# Designing a minibinder for signal peptidase I

The target is signal peptidase I from Mycoplasmopsis columboralis.

Target sequence: MLPTFKNKENYLIWKTKNVSVGDVIVFSKSDHVVIKKIVAGPHDVIEISENKILVNSIDISEYFIFDNLKQDHLQIKVPEDKYFVLGTNLPKSIDSRSFGFLTQQDIIGKIMFKVS

Starting binder: QPPNFYMLFVFRDDGKRKYKLEPFGKSAVVYDLGGGVKRIDVDVDEDDDTVTVELYDANDDLIKAKEGNLNESDTEDIDLDFDDDGTIELEDDQ

Co-folded model of the target and the binder:
């Protein structure tokens, strides 16, 4: 059966481990390839609740969907050489809240921009 | 030389949204991308790290060009509502 391709979106990804907070990255986890956003890096303090996300006391909540999120309050200092990642749809995303930090070794690359 | 880029293709197959991540060199012929696109070229200006992506039709006419820089990503308009865990399929070796 031949697939039908509709609503095509294409993104350029740079194969690099040189990543920063704010980057949307592609990485491997448990034999899967996953896409998430880096929200906190080494020495950053991230605070997450059911309606708010703060990184170093800066509110970044507007970038996420909470939609009746069930979330215990977390406050985490990110270690050296580690990254904390989140998906945009917090109730449905499996991210660092569940599997912990990433290292550069986990990272395949970062999304540069949408092509089409 | 190994490719320095990947292209993430997001498409619909049998009513489901699917994702494919493929290694990408400087140019590729593509099928069923939509919008009349037949070829994608990627170029990097090594002097200032400007990266340009150009989409061409079957007549080698430019349909669209998008420019960015390797030192700054532009991800504000990206829809990241992937499947429940954001898992994607790979077509080639990782």

All structures and outcomes here are computed predictions, untested by experiment.

## The first strand and nearby loops

Design 1 puts tyrosine in place of the binder's Asn4, backbone-bonded to target Lys15, and isoleucine in place of Leu70, which rests on target Trp14. Is it a stronger or weaker candidate?

Result: Weaker, the prediction suggests. Both contacts survive and Ile70 adds a backbone hydrogen bond to target Lys110, so the contacts leave the decline unexplained.

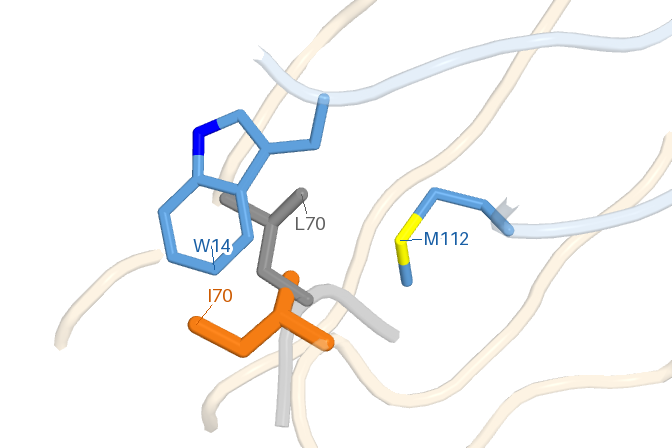
Isoleucine in place of Leu70 near target Trp14 and Met112, with the old side chain gray, the new one orange and target residues blue. In every panel, a dashed line is a polar contact in that particular model; the discussion ignores those that don't recur across predictions.

Design 2 has asparagine in place of Leu8, which pairs with target Tyr11 and touches target Ile35, and methionine in place of Lys64, which hydrogen-bonds to target Val115's backbone. Which way does binding move?

Result: Steeply downward, as predicted, and the binder cannot be placed reliably. A polar amide probably suits Leu8's greasy surroundings poorly, though methionine also cannot make lysine's bond.

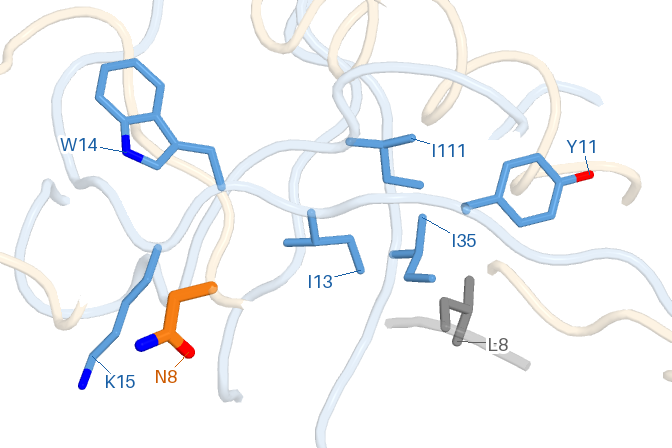
Asparagine in place of Leu8, overlaid on the earlier pose near target Tyr11, Ile13 and Ile35.

Design 3 carries tyrosine in place of Phe11, which contacts target Phe5, and proline in place of Ser73, which hydrogen-bonds to target Asp23 and touches target Met112. Is binding disrupted?

Result: No, predicted binding improves, and both mutations enter the running best. The binder's Tyr11 makes no lasting contact, while Pro73 keeps target Met112 and Leu70 now joins it. Proline may steady this loop, but neither mutation is tested alone.

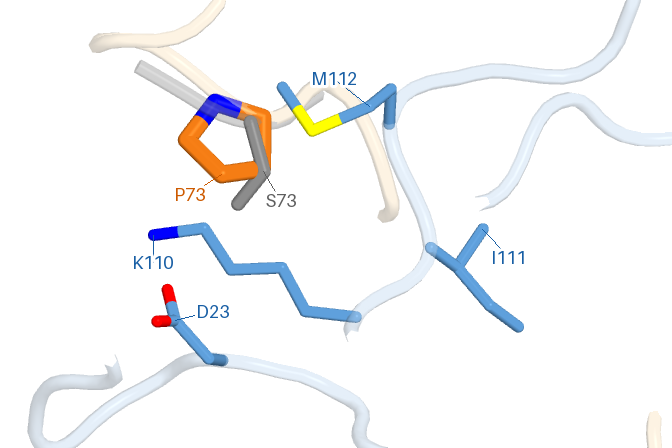
Proline in place of Ser73, with target Asp23, Lys110 and Met112.

Design 4 sets serine in place of Pro3, which grazes target Lys15, and alanine in place of Leu33, which leans on target Phe5. Is binding unchanged?

Result: Yes, essentially, in the prediction, and the running best stands. Ser3 still grazes the lysine, and Ala33 makes a backbone hydrogen bond to target Asn10. Neither original side chain seems essential.

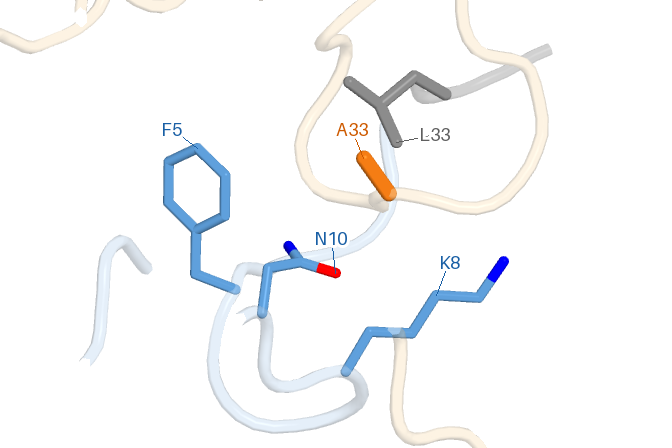
Alanine in place of Leu33, with target Phe5, Lys8 and Asn10.

## Around target Tyr11, Ile35 and Met112

Design 5 has tyrosine in place of Asn69, which brushes target Met112, and glutamine in place of Asp85, which contacts target Ile94. Is this candidate stronger or weaker?

Result: Weaker, by prediction. Tyr69 still only brushes the methionine, and Gln85 loses contact. Binder Thr75 and Leu90 also leave target Ile111 and Val33, suggesting a wider loosening.

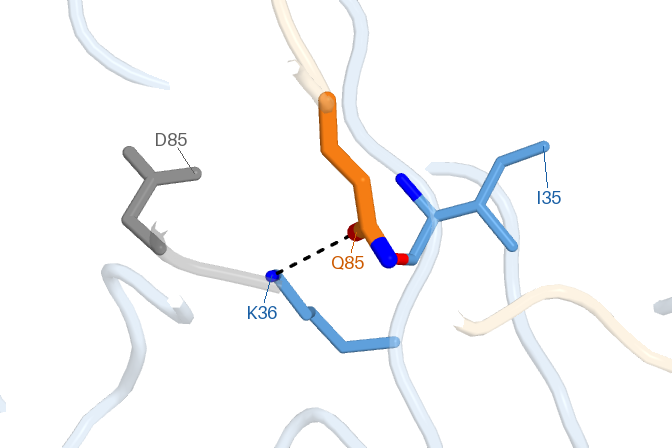
Glutamine in place of Asp85 near target Ile35 and Lys36, with the old binder overlaid on the new pose.

Design 6 puts isoleucine in place of Leu8, now against target Tyr11, Ile13 and Ile35. It adds glutamate in place of Asp32 and asparagine in place of Asp74, which bond through the backbone to target Lys8 and Met112, respectively. Where does binding go?

Result: Predicted binding falls sharply. Asn74 keeps its bond, but Glu32 disengages and Ile8 misses target Ile35. Isoleucine branches closer to the backbone than leucine, which may spoil the fit.

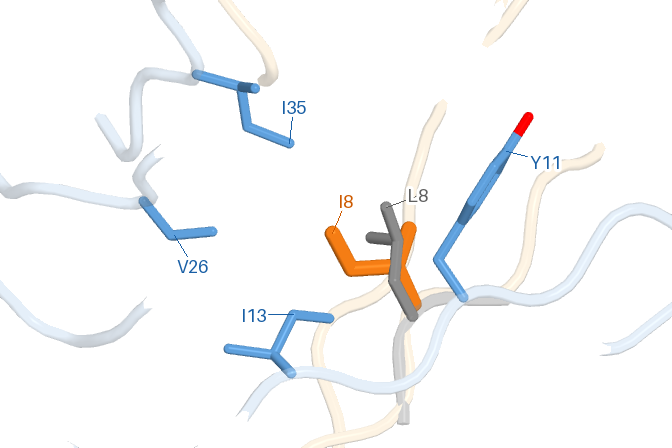
Isoleucine in place of Leu8, with target Tyr11, Ile13 and Ile35.

Design 7 combines tyrosine in place of Asn4 (backbone-bonded to target Lys15), tyrosine in place of Met7 (on target Asn10 and Leu12) and leucine in place of Pro73 (on target Met112). Does this disrupt binding?

Result: Yes, severely, as modelled. Tyr4 keeps its bond and Leu73 adds target Lys110, but binder Tyr7 and Val51 both lose target Leu12. A rigid ring may fit there less well than flexible methionine, and losing proline may also matter.

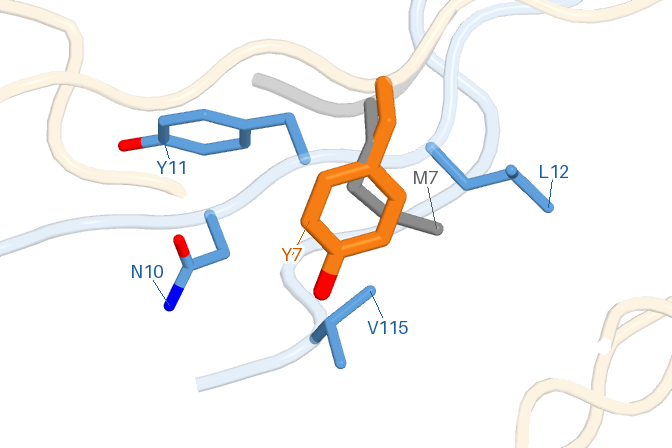
Tyrosine in place of Met7, with target Asn10, Leu12 and Val115.

Design 8 has tryptophan in place of Leu8 (on target Tyr11, Ile13 and Ile35), histidine in place of Leu80 (skimming target Val24 and Ile35) and aspartate in place of Thr87 (no stable contact). Does binding stay the same?

Result: No, it is predicted to drop. Trp8 keeps leucine's partners and adds target Ile111, His80 only grazes target Thr88, and Asp87 remains unengaged. Binder Val10 stops packing against target Tyr11, perhaps crowded by the indole.

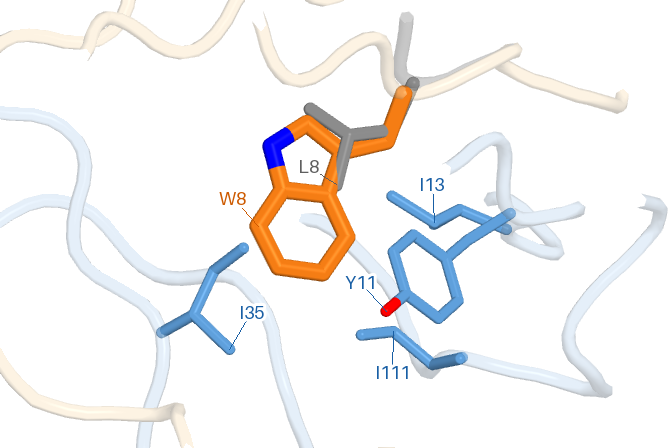
Tryptophan in place of Leu8, with target Tyr11, Ile13, Ile35 and Ile111.

Design 9 places threonine at Leu8, in that same hydrophobic cluster, with threonine in place of Asn69 and arginine in place of Asp84, which lightly touch target Met112 and Lys92, respectively. Is it stronger or weaker?

Result: Much weaker, the prediction indicates. Thr69 changes little and Arg84 finds no partner. Thr8 retains only target Ile13, losing even the backbone pairing with target Tyr11. Leucine's shape and greasiness both seem to matter, although every replacement comes with other mutations.

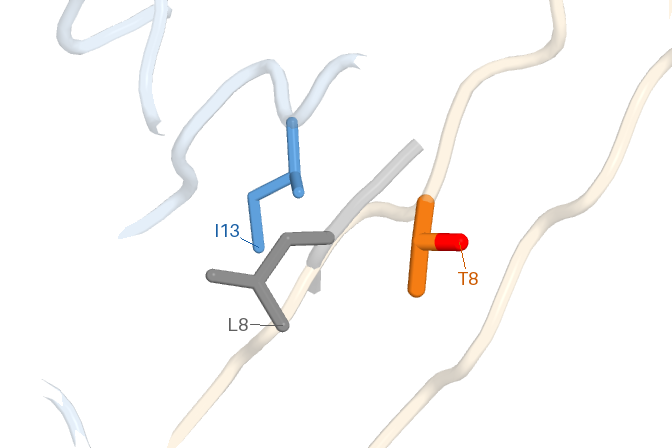
Threonine in place of Leu8 near target Ile13, with the old binder overlaid on the new pose.

## The patch at target Leu12 and Phe113

Design 10 has isoleucine in place of Leu33, on target Phe5, and leucine in place of Val51, on target Leu12 and Phe113. In which direction is binding pushed?

Result: Downward, as computed. Ile33 makes backbone hydrogen bonds to target Asn10 and Ser116, and Leu51 adds target Met112. However, binder Val53 loses target Leu12 and Val115, so the longer side chain may prop the surfaces apart.

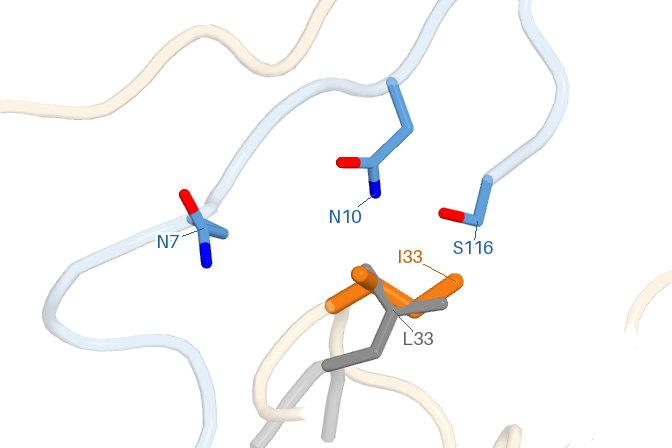
Isoleucine in place of Leu33 near target Asn7, Asn10 and Ser116, with the old binder overlaid on the new pose.

Design 11 puts aspartate in place of Glu67, at the edge of target Phe113, and glutamate in place of Asp85, on target Ile94. Is binding disrupted?

Result: No, predicted binding looks undisturbed, and the running best stays. Asp67 remains peripheral, and Glu85 lets go of target Ile94. That contact seems dispensable, so its loss hardly explains design 5.

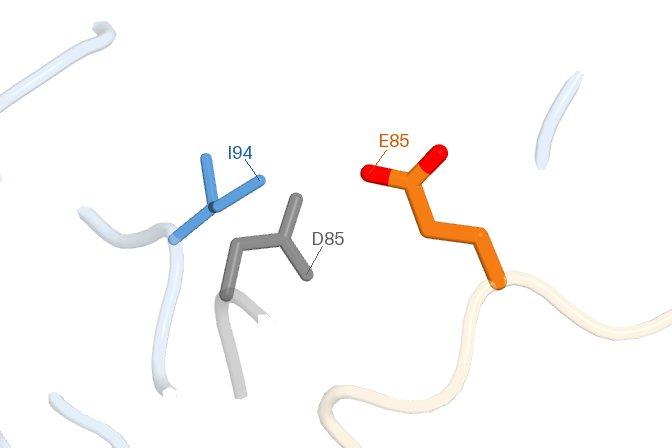
Glutamate in place of Asp85 near target Ile94, with the old binder overlaid on the new pose.

Design 12 restores phenylalanine in place of the binder's unengaged Tyr11 and again has leucine in place of Val51, on target Leu12 and Phe113. Is binding left unchanged?

Result: No, predicted binding plunges. Phe11 skims target Lys8, and Leu51 again reaches target Met112, while binder Leu70 loses that methionine and Val42 loses target Leu12. Crowding is again plausible, and the larger drop hints that tyrosine at 11 helps.

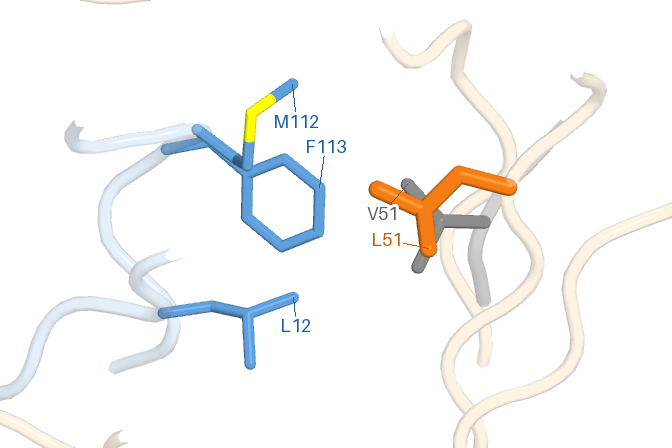
Leucine in place of Val51, with target Leu12, Met112 and Phe113.

Design 13 has tyrosine in place of Phe9 (on target Asn10), glutamine in place of Lys66 (on target Phe113) and asparagine in place of Gly68 (just brushing that ring). Is the candidate stronger or weaker?

Result: Far weaker, it is predicted. Tyr9 and Gln66 keep their partners, and Asn68 settles against target Phe113. Yet binder Val51 loses both its partners and Met7 loses target Leu12. A side chain where glycine had none may displace this deeper packing.

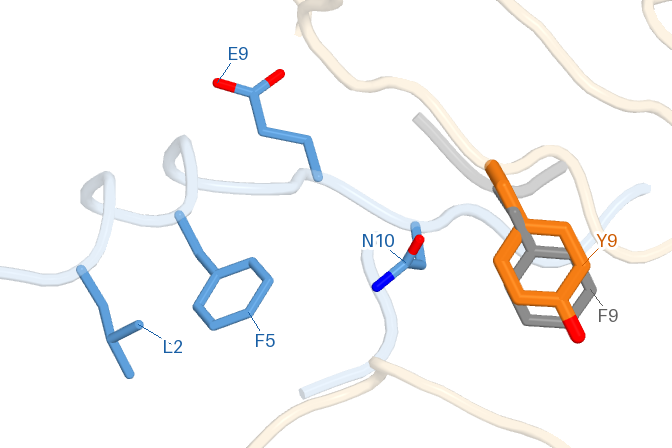
Tyrosine in place of Phe9, with target Phe5, Glu9 and Asn10.

Design 14 brings phenylalanine in place of Tyr31 (no stable contact), isoleucine in place of Pro73 (on target Met112) and tyrosine in place of Gly86 (grazing target Ile35 and Lys36). Which way does binding shift?

Result: Far downward, in the prediction. Phe31 reaches target Met1, Ile73 adds target Lys110, and Tyr86 finds nothing. Binder Val51 and Val53 both leave target Leu12. Replacing proline and glycine may alter the loops' shapes.

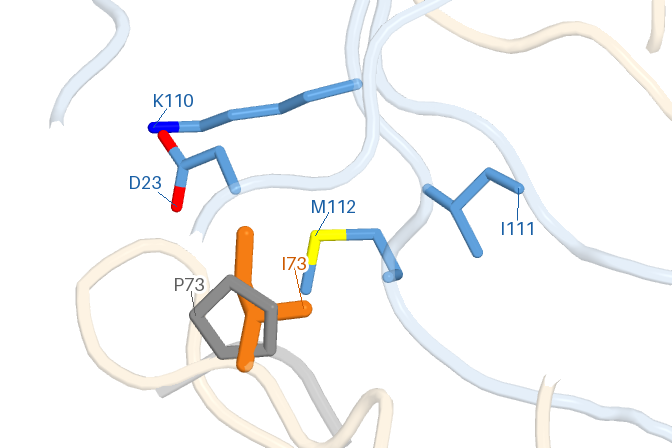
Isoleucine in place of Pro73, with target Asp23, Lys110 and Met112.

Design 15 has valine in place of the binder's unengaged Tyr11, tyrosine in place of Val51 (on target Leu12 and Phe113) and phenylalanine in place of Leu70 (on target Trp14 and Met112). Would these disrupt binding?

Result: Yes, heavily, as modelled, and the binder shifts position. Val11 meets target Lys8 and Phe70 keeps leucine's partners. Tyr51 trades target Leu12 for Met112, and binder Met7 and Val53 lose that leucine too. Position 51 again appears short of room.

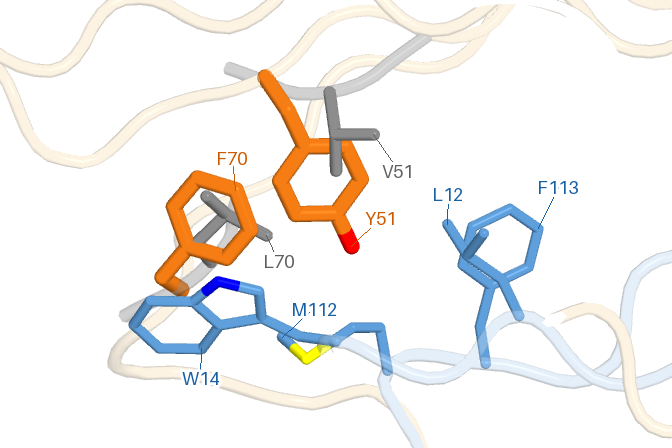
Phenylalanine in place of Leu70 and tyrosine in place of Val51, with target Leu12, Trp14, Met112 and Phe113.

## The long loop near target Lys36

Design 16 sets isoleucine in place of Asp85, on target Ile94, and glutamate in place of Asp93, which has no regular partner. Does binding hold steady?

Result: Yes, roughly, by prediction, and neither mutation is kept. Ile85 makes no persistent contact, and Glu93 only brushes target Lys15. Position 85 apparently tolerates quite different chemistries.

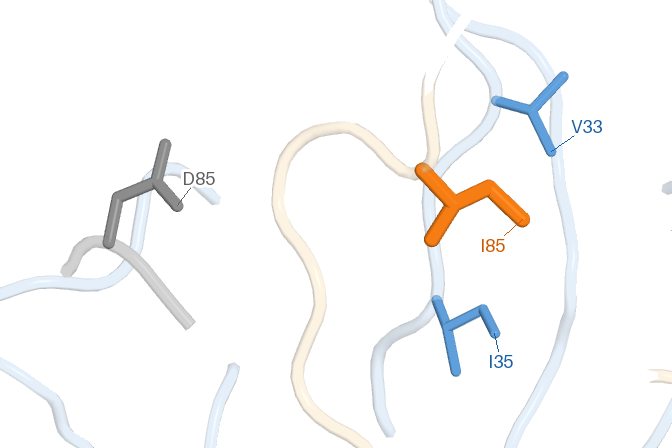
Isoleucine in place of Asp85 near target Val33 and Ile35, with the old binder overlaid on the new pose.

Design 17 has arginine in place of Lys66 (on target Phe113), valine in place of Ile78 (on target Tyr11 and Ile111) and isoleucine in place of Phe82 (no stable contact in the running best). Is it stronger or weaker?

Result: Stronger, the prediction suggests, and all three mutations join the running best. Arg66 lies along target Phe113 and Val115 and hydrogen-bonds to target Lys114's backbone. Val78 keeps its partners, while Ile82 packs and pairs backbones with target Ile35. Binder Asp81 gains a salt bridge to target Lys36. Smaller side chains may let the loop settle closer, though no mutation is isolated.

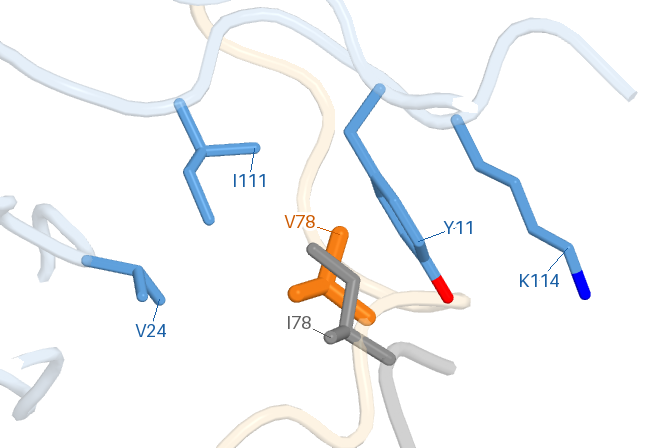
Valine in place of Ile78, with target Tyr11, Val24 and Ile111.

Design 18 puts phenylalanine in place of Arg17 (salt-bridged to target Glu9), glutamate in place of Val42 (on target Leu12) and glycine in place of Asp83 (salt-bridged to target Lys36 and hydrogen-bonded to target Ile94's backbone). Where does binding head?

Result: Downward, as predicted. All three positions disengage, and binder Asp81 loses its salt bridge too. Removing charge pairs and putting an acid beside a hydrophobic patch probably share the cost.

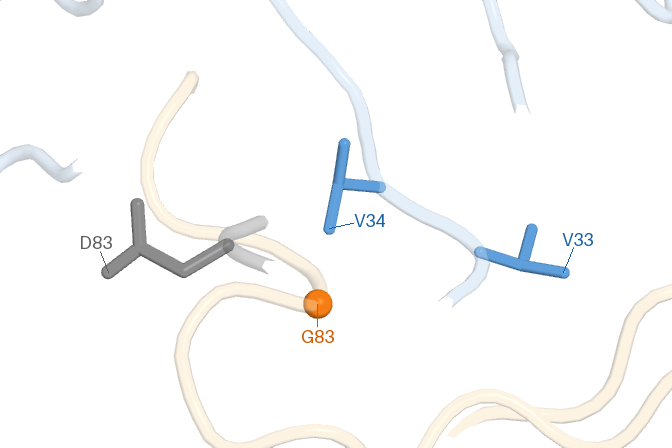
Glycine in place of Asp83 near target Val33 and Val34, with the old binder overlaid on the new pose.

## What this target wants

Design 17 is the overall best, with a confidently modelled interface and predicted binding far better than the start's. It carries Tyr11, Arg66, Pro73, Val78 and Ile82.

Final binder: QPPNFYMLFVYRDDGKRKYKLEPFGKSAVVYDLGGGVKRIDVDVDEDDDTVTVELYDANDDLIKAREGNLNEPDTEDVDLDIDDDGTIELEDDQ

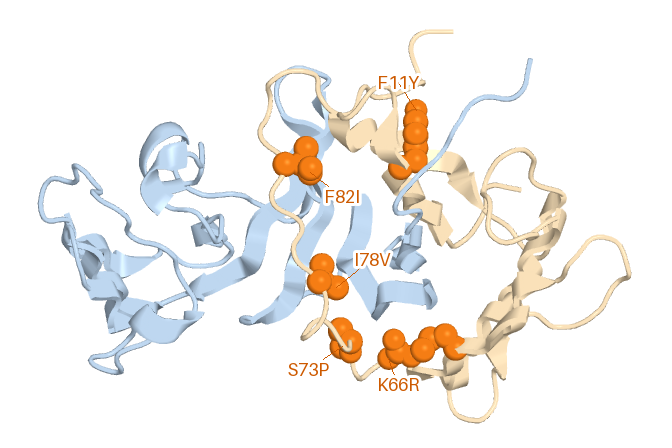
The final complex, with the target pale blue, the binder pale orange and side chains that differ from the start as orange spheres.

The predictions favor a binder that pairs backbones with the target's strands. Binder residues 4, 6, 8 and 10 follow target Lys15, Ile13, Tyr11 and Glu9, while 74, 82 and 88 pair with target Met112, Ile35 and Val33.

They also favor moderately sized hydrophobic side chains: leucine at binder position 8, and Met7, Val42, Val51 and Val53 around target Leu12. Binder Leu70 and Pro73 cover target Met112, and Val78 and Ile82 suit the long loop. Among charged residues, they favor binder Arg17 opposite target Glu9, Asp81 and Asp83 opposite target Lys36, and Arg66 across target Phe113.

Binder positions 3, 67, 85 and 93 look tolerant. Since mutations always come in groups, the cautions are inferences: avoid polar, beta-branched or oversized residues at 8, extra bulk at 51, replacing Pro73, Gly68 or Gly86, and new contacts that cost the packing around target Leu12.